The target was an SGNH/GDSL hydrolase family protein from Nocardioides.

Target sequence: MRIVLVGDSHLERLGVKGEQVGVAAGALVVNAARGGALAADLAAQVRSQSITPDDVVVVSVGTNDAAPAAATPREAFRTHLAAVVDLVRARRWVYLAPPGVVPGAPGAQGRTNAAISWYSQTAEQVFVARRGAVVDTRDLLEDLGDDAFEDDGLHLTERAYDVLLPPLVTASS

Starting minibinder sequence: MPRRKPITDVEREMLREVARGILADARRRGSGIARMTEDELAARLERRQRRGVRIYFTDDDDD

Structure prediction before any mutation:
């Protein structure tokens, strides 16, 4: 069994901690996520990994679609996600919901948490309809508050990733 | 209907380690959470995991 990570920097930056998820879940972890990815980028990532029904696929997107520079239309965002989840048969599709941003921080680059939530709710609907799993990252990180974020207010700290490891094992097993 | 998957002993041990790290950080910063015990924070993290990880089972998952 593999756990295949696709999406944006929130999964790309999981880095070597993904191996801990793999050991605990009894799986090989493959990380195809790339910083800056939009929902439109997911199909190429998924195709590159030769997904099989023995694979769990973990998806992190929406943070970049919510950026004013992208402002992906909601129906396009939904369509990209639905197409990806229908593209291949996986053992389970897991949505790692965006953690949000620190409002006004330099890395937020005009994103609001309301906008990010709007995209994540749309993604959740897609994954729920396909009997996937949802990891509610903001709720899971709540005890850290702003300490969940690096100084840019966008990327997660090492401690935030530590908090997410057991939930990721649960969702991927 | 989503299910909240039971937390395994391995996951519980990971949650304890995470709680320990959070408390060490909080004590350096003097934050209010620093007054919690490791057990209290681990239990809180466990409750968040049960609530925050939602799995919608297929027929294959019913075994």
């Amino acid at each position: 069994m593999r756990i295949v990570l696709v999406g944006d920097s929130h999964l790309e930056r999981l880095g070597v901690k993904g191996e801990q998820v793999g050991v605990a879940a009894g799986a090989l972890v493959v990380n195809a996520a790339r910083g800056g990815a939009l929902a439109a980028d997911l199909a190429a990532q998924v195709r590159s990994q030769s997904i099989t029904p023995d694979d769990v696929v973990v998806v992190s997107v929406g943070t970049n679609d919510a950026a004013p520079a992208a402002a992906t239309p909601r129906e396009a965002f939904r369509t990209h996600l639905a197409a990806v989840v229908d593209l291949v048969r996986a053992r389970r599709w897991v949505y790692l919901a965006p953690p949000g941003v620190v409002p006004g921080a330099p890395g937020a680059q005009g994103r609001t948490n309301a906008a990010i939530s709007w995209y994540s709710q749309t993604a959740e609907q897609v994954f729920v309809a396909r009997r996937g799993a949802v990891v509610d990252t903001r709720d899971l990180l709540e005890d850290l508050g702003d300490d969940a974020f690096e100084d840019d207010g966008l990327h997660l700290t090492e401690r935030a990733y530590d908090v997410l490891l057991p939930p990721l094992v649960t969702a991927s097993s | 209907m989503p299910r909240r998957k039971p937390i395994t002993d391995v996951e519980r041990e990971m949650l304890r380690e995470v709680a320990r790290g959070i408390l060490a950080d909080a004590r350096r910063r003097g934050s209010g959470i620093a007054r919690m015990t490791e057990d209290e924070l681990a239990a809180r993290l466990e409750r968040r995991q049960r609530r925050g990880v939602r799995i919608y089972f297929t027929d294959d998952d019913d075994d």

All structures, and all judgments of whether a substitution helped, harmed or preserved binding, were computed rather than measured.

## Step 1: Gly21 to Ala

Changing Gly21 to Ala in the binder's first helix was predicted to be neutral. The glycine backbone had hydrogen-bonded to target Arg159, whereas alanine rested against that residue. A polar contact was apparently traded for packing of similar value, and the starting design remained the template.

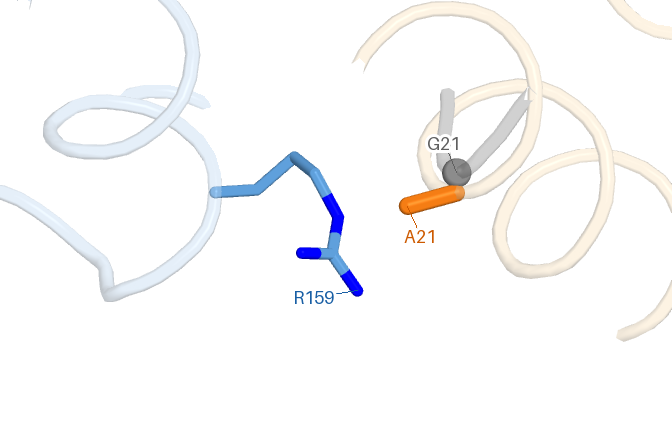
Gly21 to Ala beside target Arg159, with the old residue in gray, the new one in orange and the target in blue. In every panel, a dashed line is a polar contact in that particular model; the description keeps to bonds found in a majority of the models.

## Step 2: Tyr56 to Phe

Tyr56 to Phe, in the loop after the binder's strand, was expected to leave affinity unchanged. Phenylalanine stopped packing against target Gly132 but kept the backbone hydrogen bond to it, and still lay against target Val128 and Arg131. The hydroxyl therefore seemed dispensable, though the template retained tyrosine.

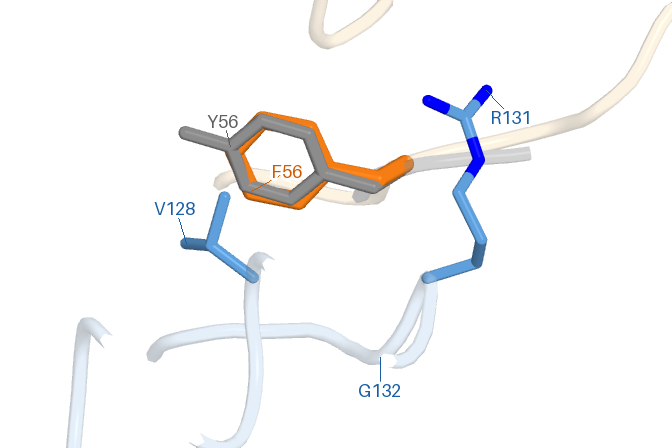
Tyr56 to Phe, with target Val128, Arg131 and Gly132.

## Step 3: Arg48 to Lys

In the binder's second helix, Arg48 to Lys was predicted to be neutral. Arginine had formed salt bridges with target Asp139, Glu142 and Asp143 and touched Leu140. Lysine kept only the Glu142 bridge and a hydrogen bond to the Asp139 backbone, suggesting that either positive side chain suited this acidic patch. Arginine stayed.

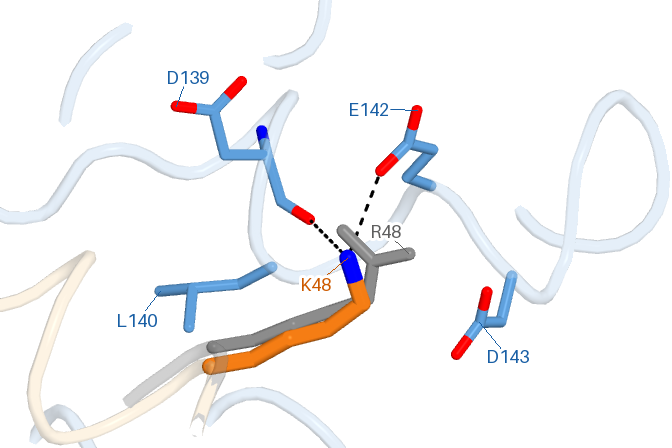
Arg48 to Lys, with target Asp139, Leu140, Glu142 and Asp143.

## Step 4: Leu15 to Arg

Leu15 to Arg, in the binder's first helix, was expected to reduce affinity and was dropped. Both side chains touched target Pro166, but binder Met14 and Gln49 lost their packing against that proline, and binder Val53 lost contact with target Thr170. A flexible, charged residue may have unsettled this largely nonpolar cluster.

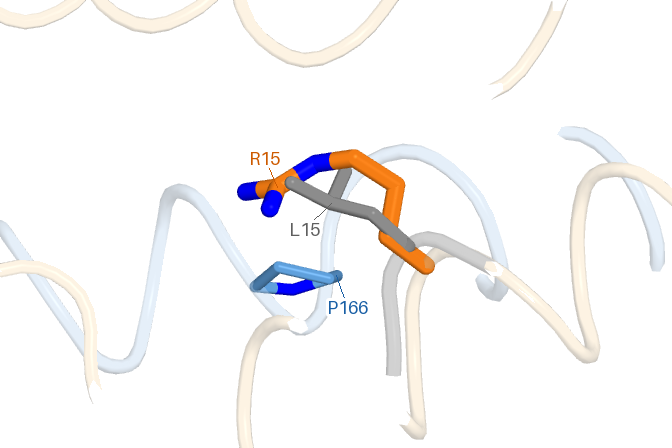
Leu15 to Arg, with target Pro166.

## Step 5: Lys5 to Leu

Near the binder's N-terminus, Lys5 to Leu was predicted to be deleterious. Leucine removed a positive charge close to target Arg92 and still touched target Thr170, but gave up hydrogen bonds to the target backbone at Thr170 and Ser173. Losing those bonds probably outweighed any relief from repulsion, and the template kept lysine.

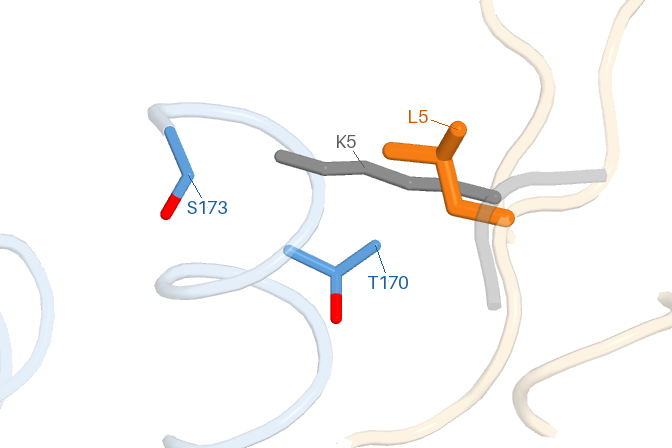
Lys5 to Leu, with target Thr170 and Ser173.

## Step 6: Val10 to Asp

Reduced affinity was expected from Val10 to Asp in the binder's first helix. Valine had leaned on target Ala24, while aspartate found no lasting partner. A carboxylate is costly to remove from water and gains little from a methyl group, which may explain the result. Valine was retained.

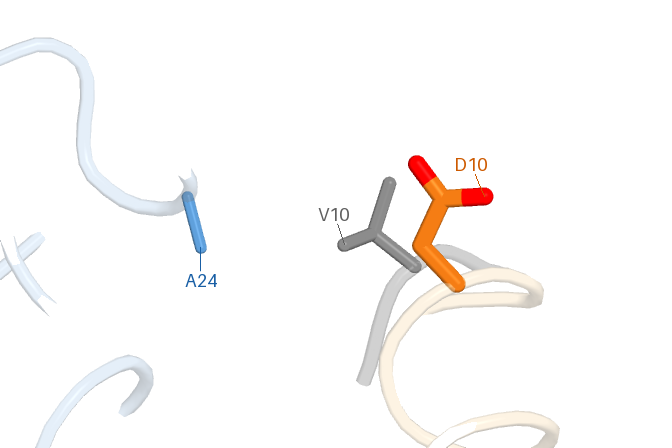
Val10 to Asp, with target Ala24.

## Step 7: Asp25 to Arg

The charge reversal Asp25 to Arg, further along the same binder helix, was predicted to be deleterious and was discarded. It exchanged a salt bridge with target Arg159 for one with target Asp147. Binder Arg29 already paired with Asp147, so the new bridge may have added too little to offset the loss.

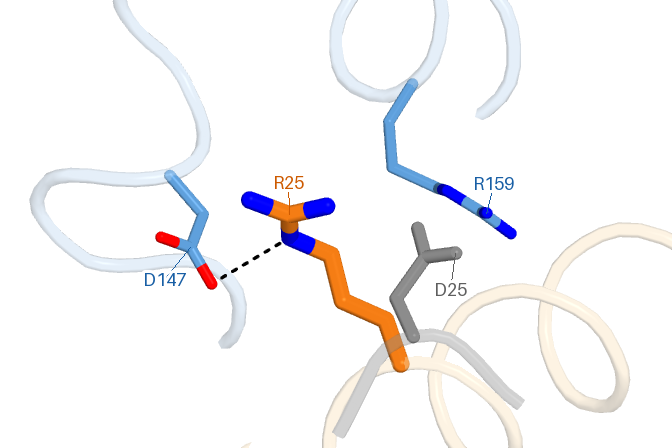
Asp25 to Arg, with target Asp147 and Arg159.

## Step 8: Glu11 to Asp

Shortening Glu11 to Asp in the binder's first helix was expected to preserve affinity. Glutamate had touched target Val169 and hydrogen-bonded to Thr170, while aspartate made no persistent contact. Compensation may have come from binder Ile7 settling against target Thr170, and binder Pro2 against target Val128 and Arg131. The template was unchanged.

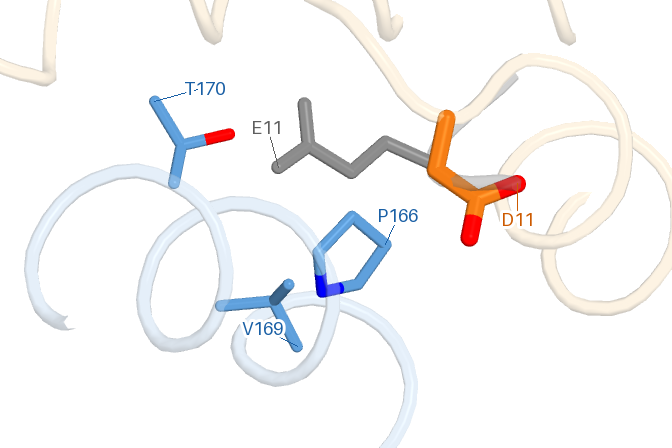
Glu11 to Asp, with target Pro166, Val169 and Thr170.

## Step 9: Gln49 to His

Gln49 to His, in the binder's second helix, was predicted to be beneficial. Like glutamine, histidine lay against target Pro166 and Pro167 and hydrogen-bonded to Thr170. It added packing against that threonine and a hydrogen bond to the Pro166 backbone. A compact polar ring seemed to suit both the prolines and the nearby polar groups, and His49 entered the template.

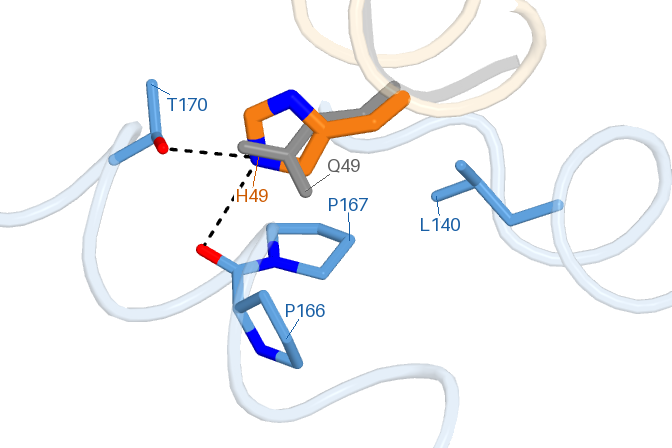
Gln49 to His, with target Leu140, Pro166, Pro167 and Thr170.

## Step 10: Leu15 to Tyr

Changing binder Leu15 to Tyr was expected to enhance affinity, and tyrosine was carried forward. Target Pro166 remained its partner, while some contacts elsewhere disappeared, including the bond from binder His49 to that proline's backbone. The contacts alone did not explain the gain. Aromatic rings often stack well on proline, which might account for tyrosine faring better than leucine or arginine.

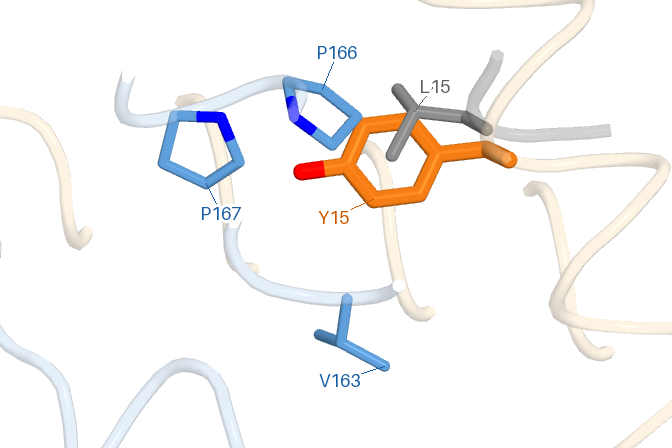
Leu15 to Tyr, with target Val163, Pro166 and Pro167.

## Step 11: His49 to Trp

Enlarging binder His49 to Trp was predicted to be deleterious. Tryptophan covered target Pro166, Pro167 and Thr170 but lost the hydrogen bond to the threonine. New contacts between binder Tyr15 and target Val163 did not compensate. The missing bond or the added bulk may have been responsible, and histidine stayed.

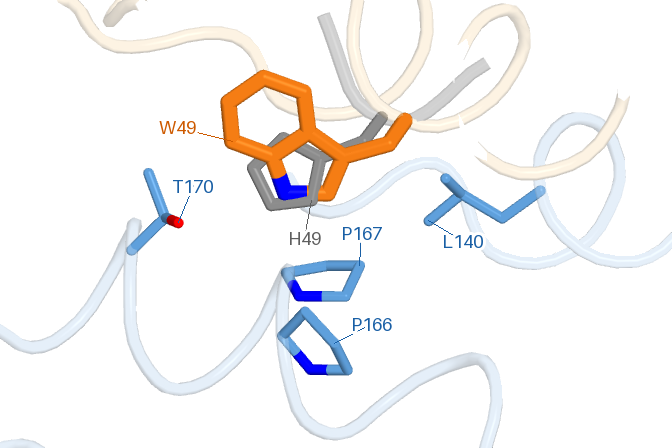
His49 to Trp, with target Leu140, Pro166, Pro167 and Thr170.

## Step 12: His49 to Glu and Phe57 to Trp

Together, the binder substitutions His49 to Glu and Phe57 to Trp were expected to reduce affinity. Glutamate still hydrogen-bonded to target Thr170 but lost contact with Pro166. In the loop after the binder's strand, tryptophan kept phenylalanine's contacts with target Arg92, Arg131 and Ala133, and also reached Gly132 and Ala171. This step alone could not separate the two effects, and neither substitution was kept.

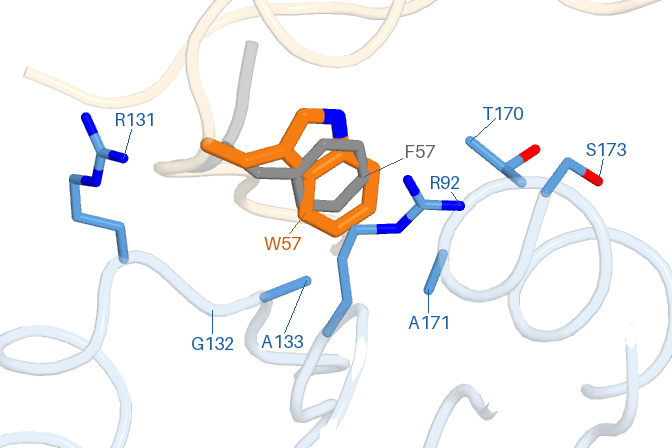
Phe57 to Trp, with target residues including Arg92, Arg131, Gly132, Ala133 and Ala171.

## Step 13: Phe57 to Trp

On its own, binder Phe57 to Trp was predicted to be neutral, so the template kept phenylalanine. Tryptophan maintained the packing against target Arg92 and the backbone bond with Arg131, while touching target Gly132 in place of Ala133. This pointed to binder Glu49 as the likely liability in the previous step, perhaps because it put a charge beside nonpolar prolines.

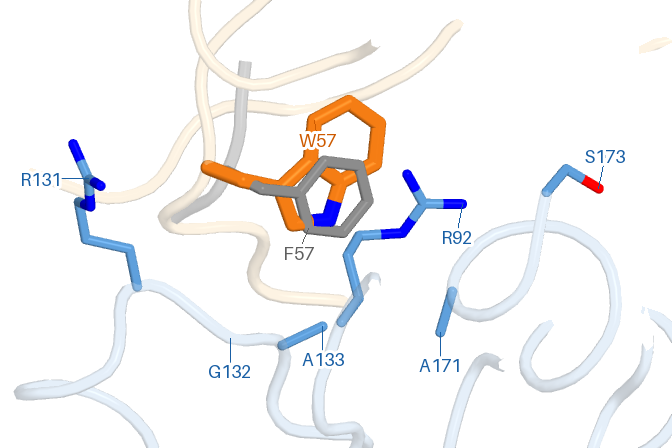
Phe57 to Trp, with target residues including Arg92, Arg131, Gly132 and Ala133.

## Step 14: Tyr15 to Trp and Arg51 to His

Combining Tyr15 to Trp in the binder's first helix with Arg51 to His in its second was predicted to be beneficial, and both joined the template. Tryptophan stayed against target Pro166, while histidine gave up arginine's salt bridge with target Asp139 and found no stable replacement.

Elsewhere, binder Ser31 gained a hydrogen bond to target Asp147, binder Ile33 settled against the same aspartate, and binder Asp25 added packing against target Arg159. Binder Lys5 let go of target Thr170 and Ser173. The gain may have reflected the larger ring or this wider rearrangement, and neither substitution could be credited alone.

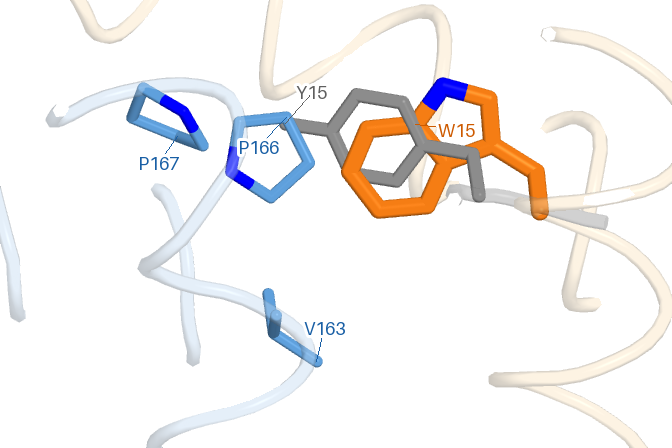
Tyr15 to Trp, with target Val163, Pro166 and Pro167.

## Step 15: Tyr56 to Arg

Little change in affinity was expected from binder Tyr56 to Arg, which was not adopted. Arginine lost the contacts with target Val128, Arg131 and Gly132, including the backbone hydrogen bond. Binder Ile55 gained contact with target Ala133, while binder Phe57 left target Arg92. These shifts did not readily explain the tolerance.

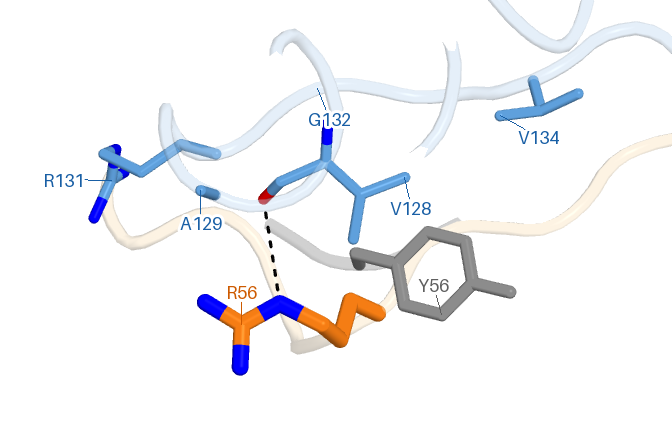
Tyr56 to Arg, with target residues including Val128, Arg131 and Gly132.

## Step 16: Ser31 to Arg

In the loop between the binder's helices, Ser31 to Arg was predicted to be deleterious. Serine's hydrogen bond to target Asp147 gave way to a salt bridge and packing, but binder Ile33 lost contact with that residue. As in step 7, another arginine may have crowded a site already served by binder Arg29. Serine was retained.

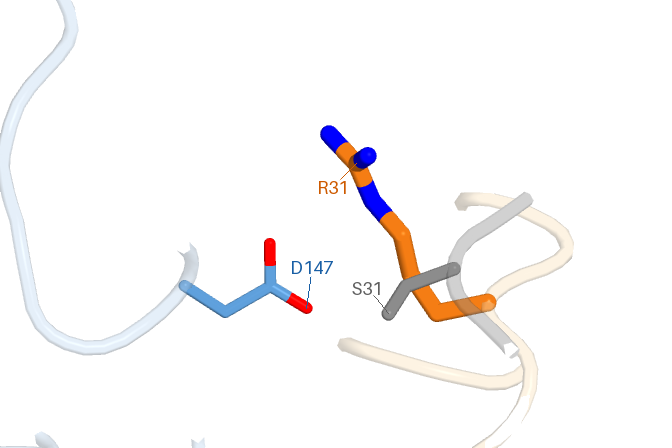
Ser31 to Arg, with target Asp147.

## Step 17: Thr58 to Pro

Thr58 to Pro, in the binder's C-terminal loop, was predicted to be neutral and left the template unchanged. Both residues only grazed target Arg131, so little was probably at stake there. New packing of binder Ile55 against target Ala133 and Thr170 brought no evident benefit.

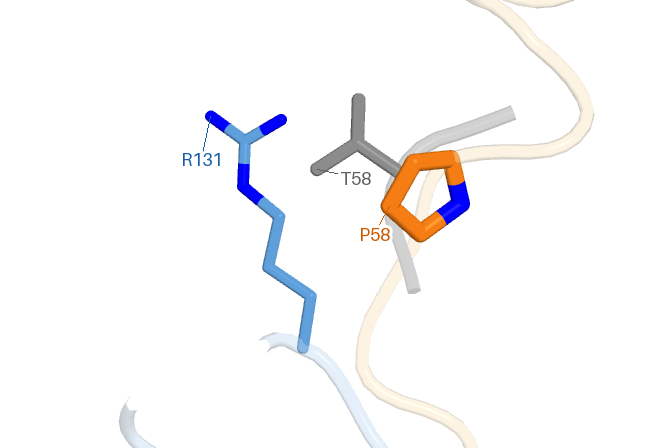
Thr58 to Pro, with target Arg131.

## The resulting design

The best design was the template from step 14, which was predicted to bind far better than the start. Its net substitutions were Leu15 to Trp, Gln49 to His and Arg51 to His.

Final sequence: MPRRKPITDVEREMWREVARGILADARRRGSGIARMTEDELAARLERRHRHGVRIYFTDDDDD

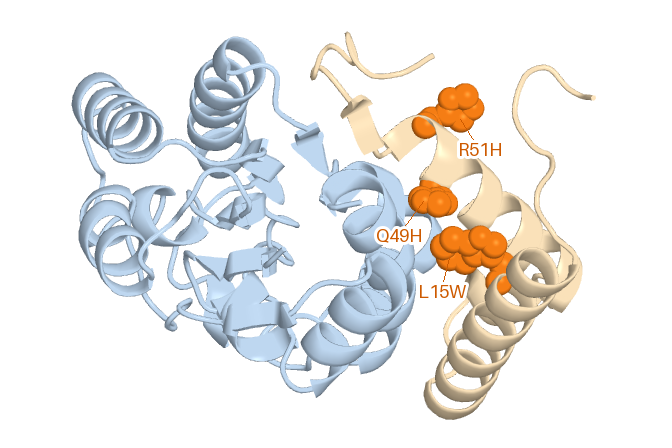
The whole final complex, with the target in pale blue, the binder in pale orange and the side chains that differ from the start as orange spheres.

Around target Pro166, Pro167 and Thr170, the predictions favored an aromatic residue at binder position 15 and a compact, hydrogen-bonding histidine at 49. They disfavored arginine at 15, and tryptophan or, by inference, glutamate at 49.

Along the charged surface, the favored design paired binder Asp25 with target Arg159, binder Arg29 and a small polar Ser31 with target Asp147, and binder Arg44 and Arg48 with the acidic patch around target Asp143. Lysine also served at 48. Backbone hydrogen bonds joined binder Gly52 and Arg54 to target Asp136 and Val134, though neither position was varied, while binder positions 56 to 58 tolerated the side chains tried.

The predictions argued against arginine at binder positions 25 and 31, even though each made a new salt bridge. In the starting design they also disfavored aspartate at 10 and leucine at 5, although neither position held a steady target contact in the final complex.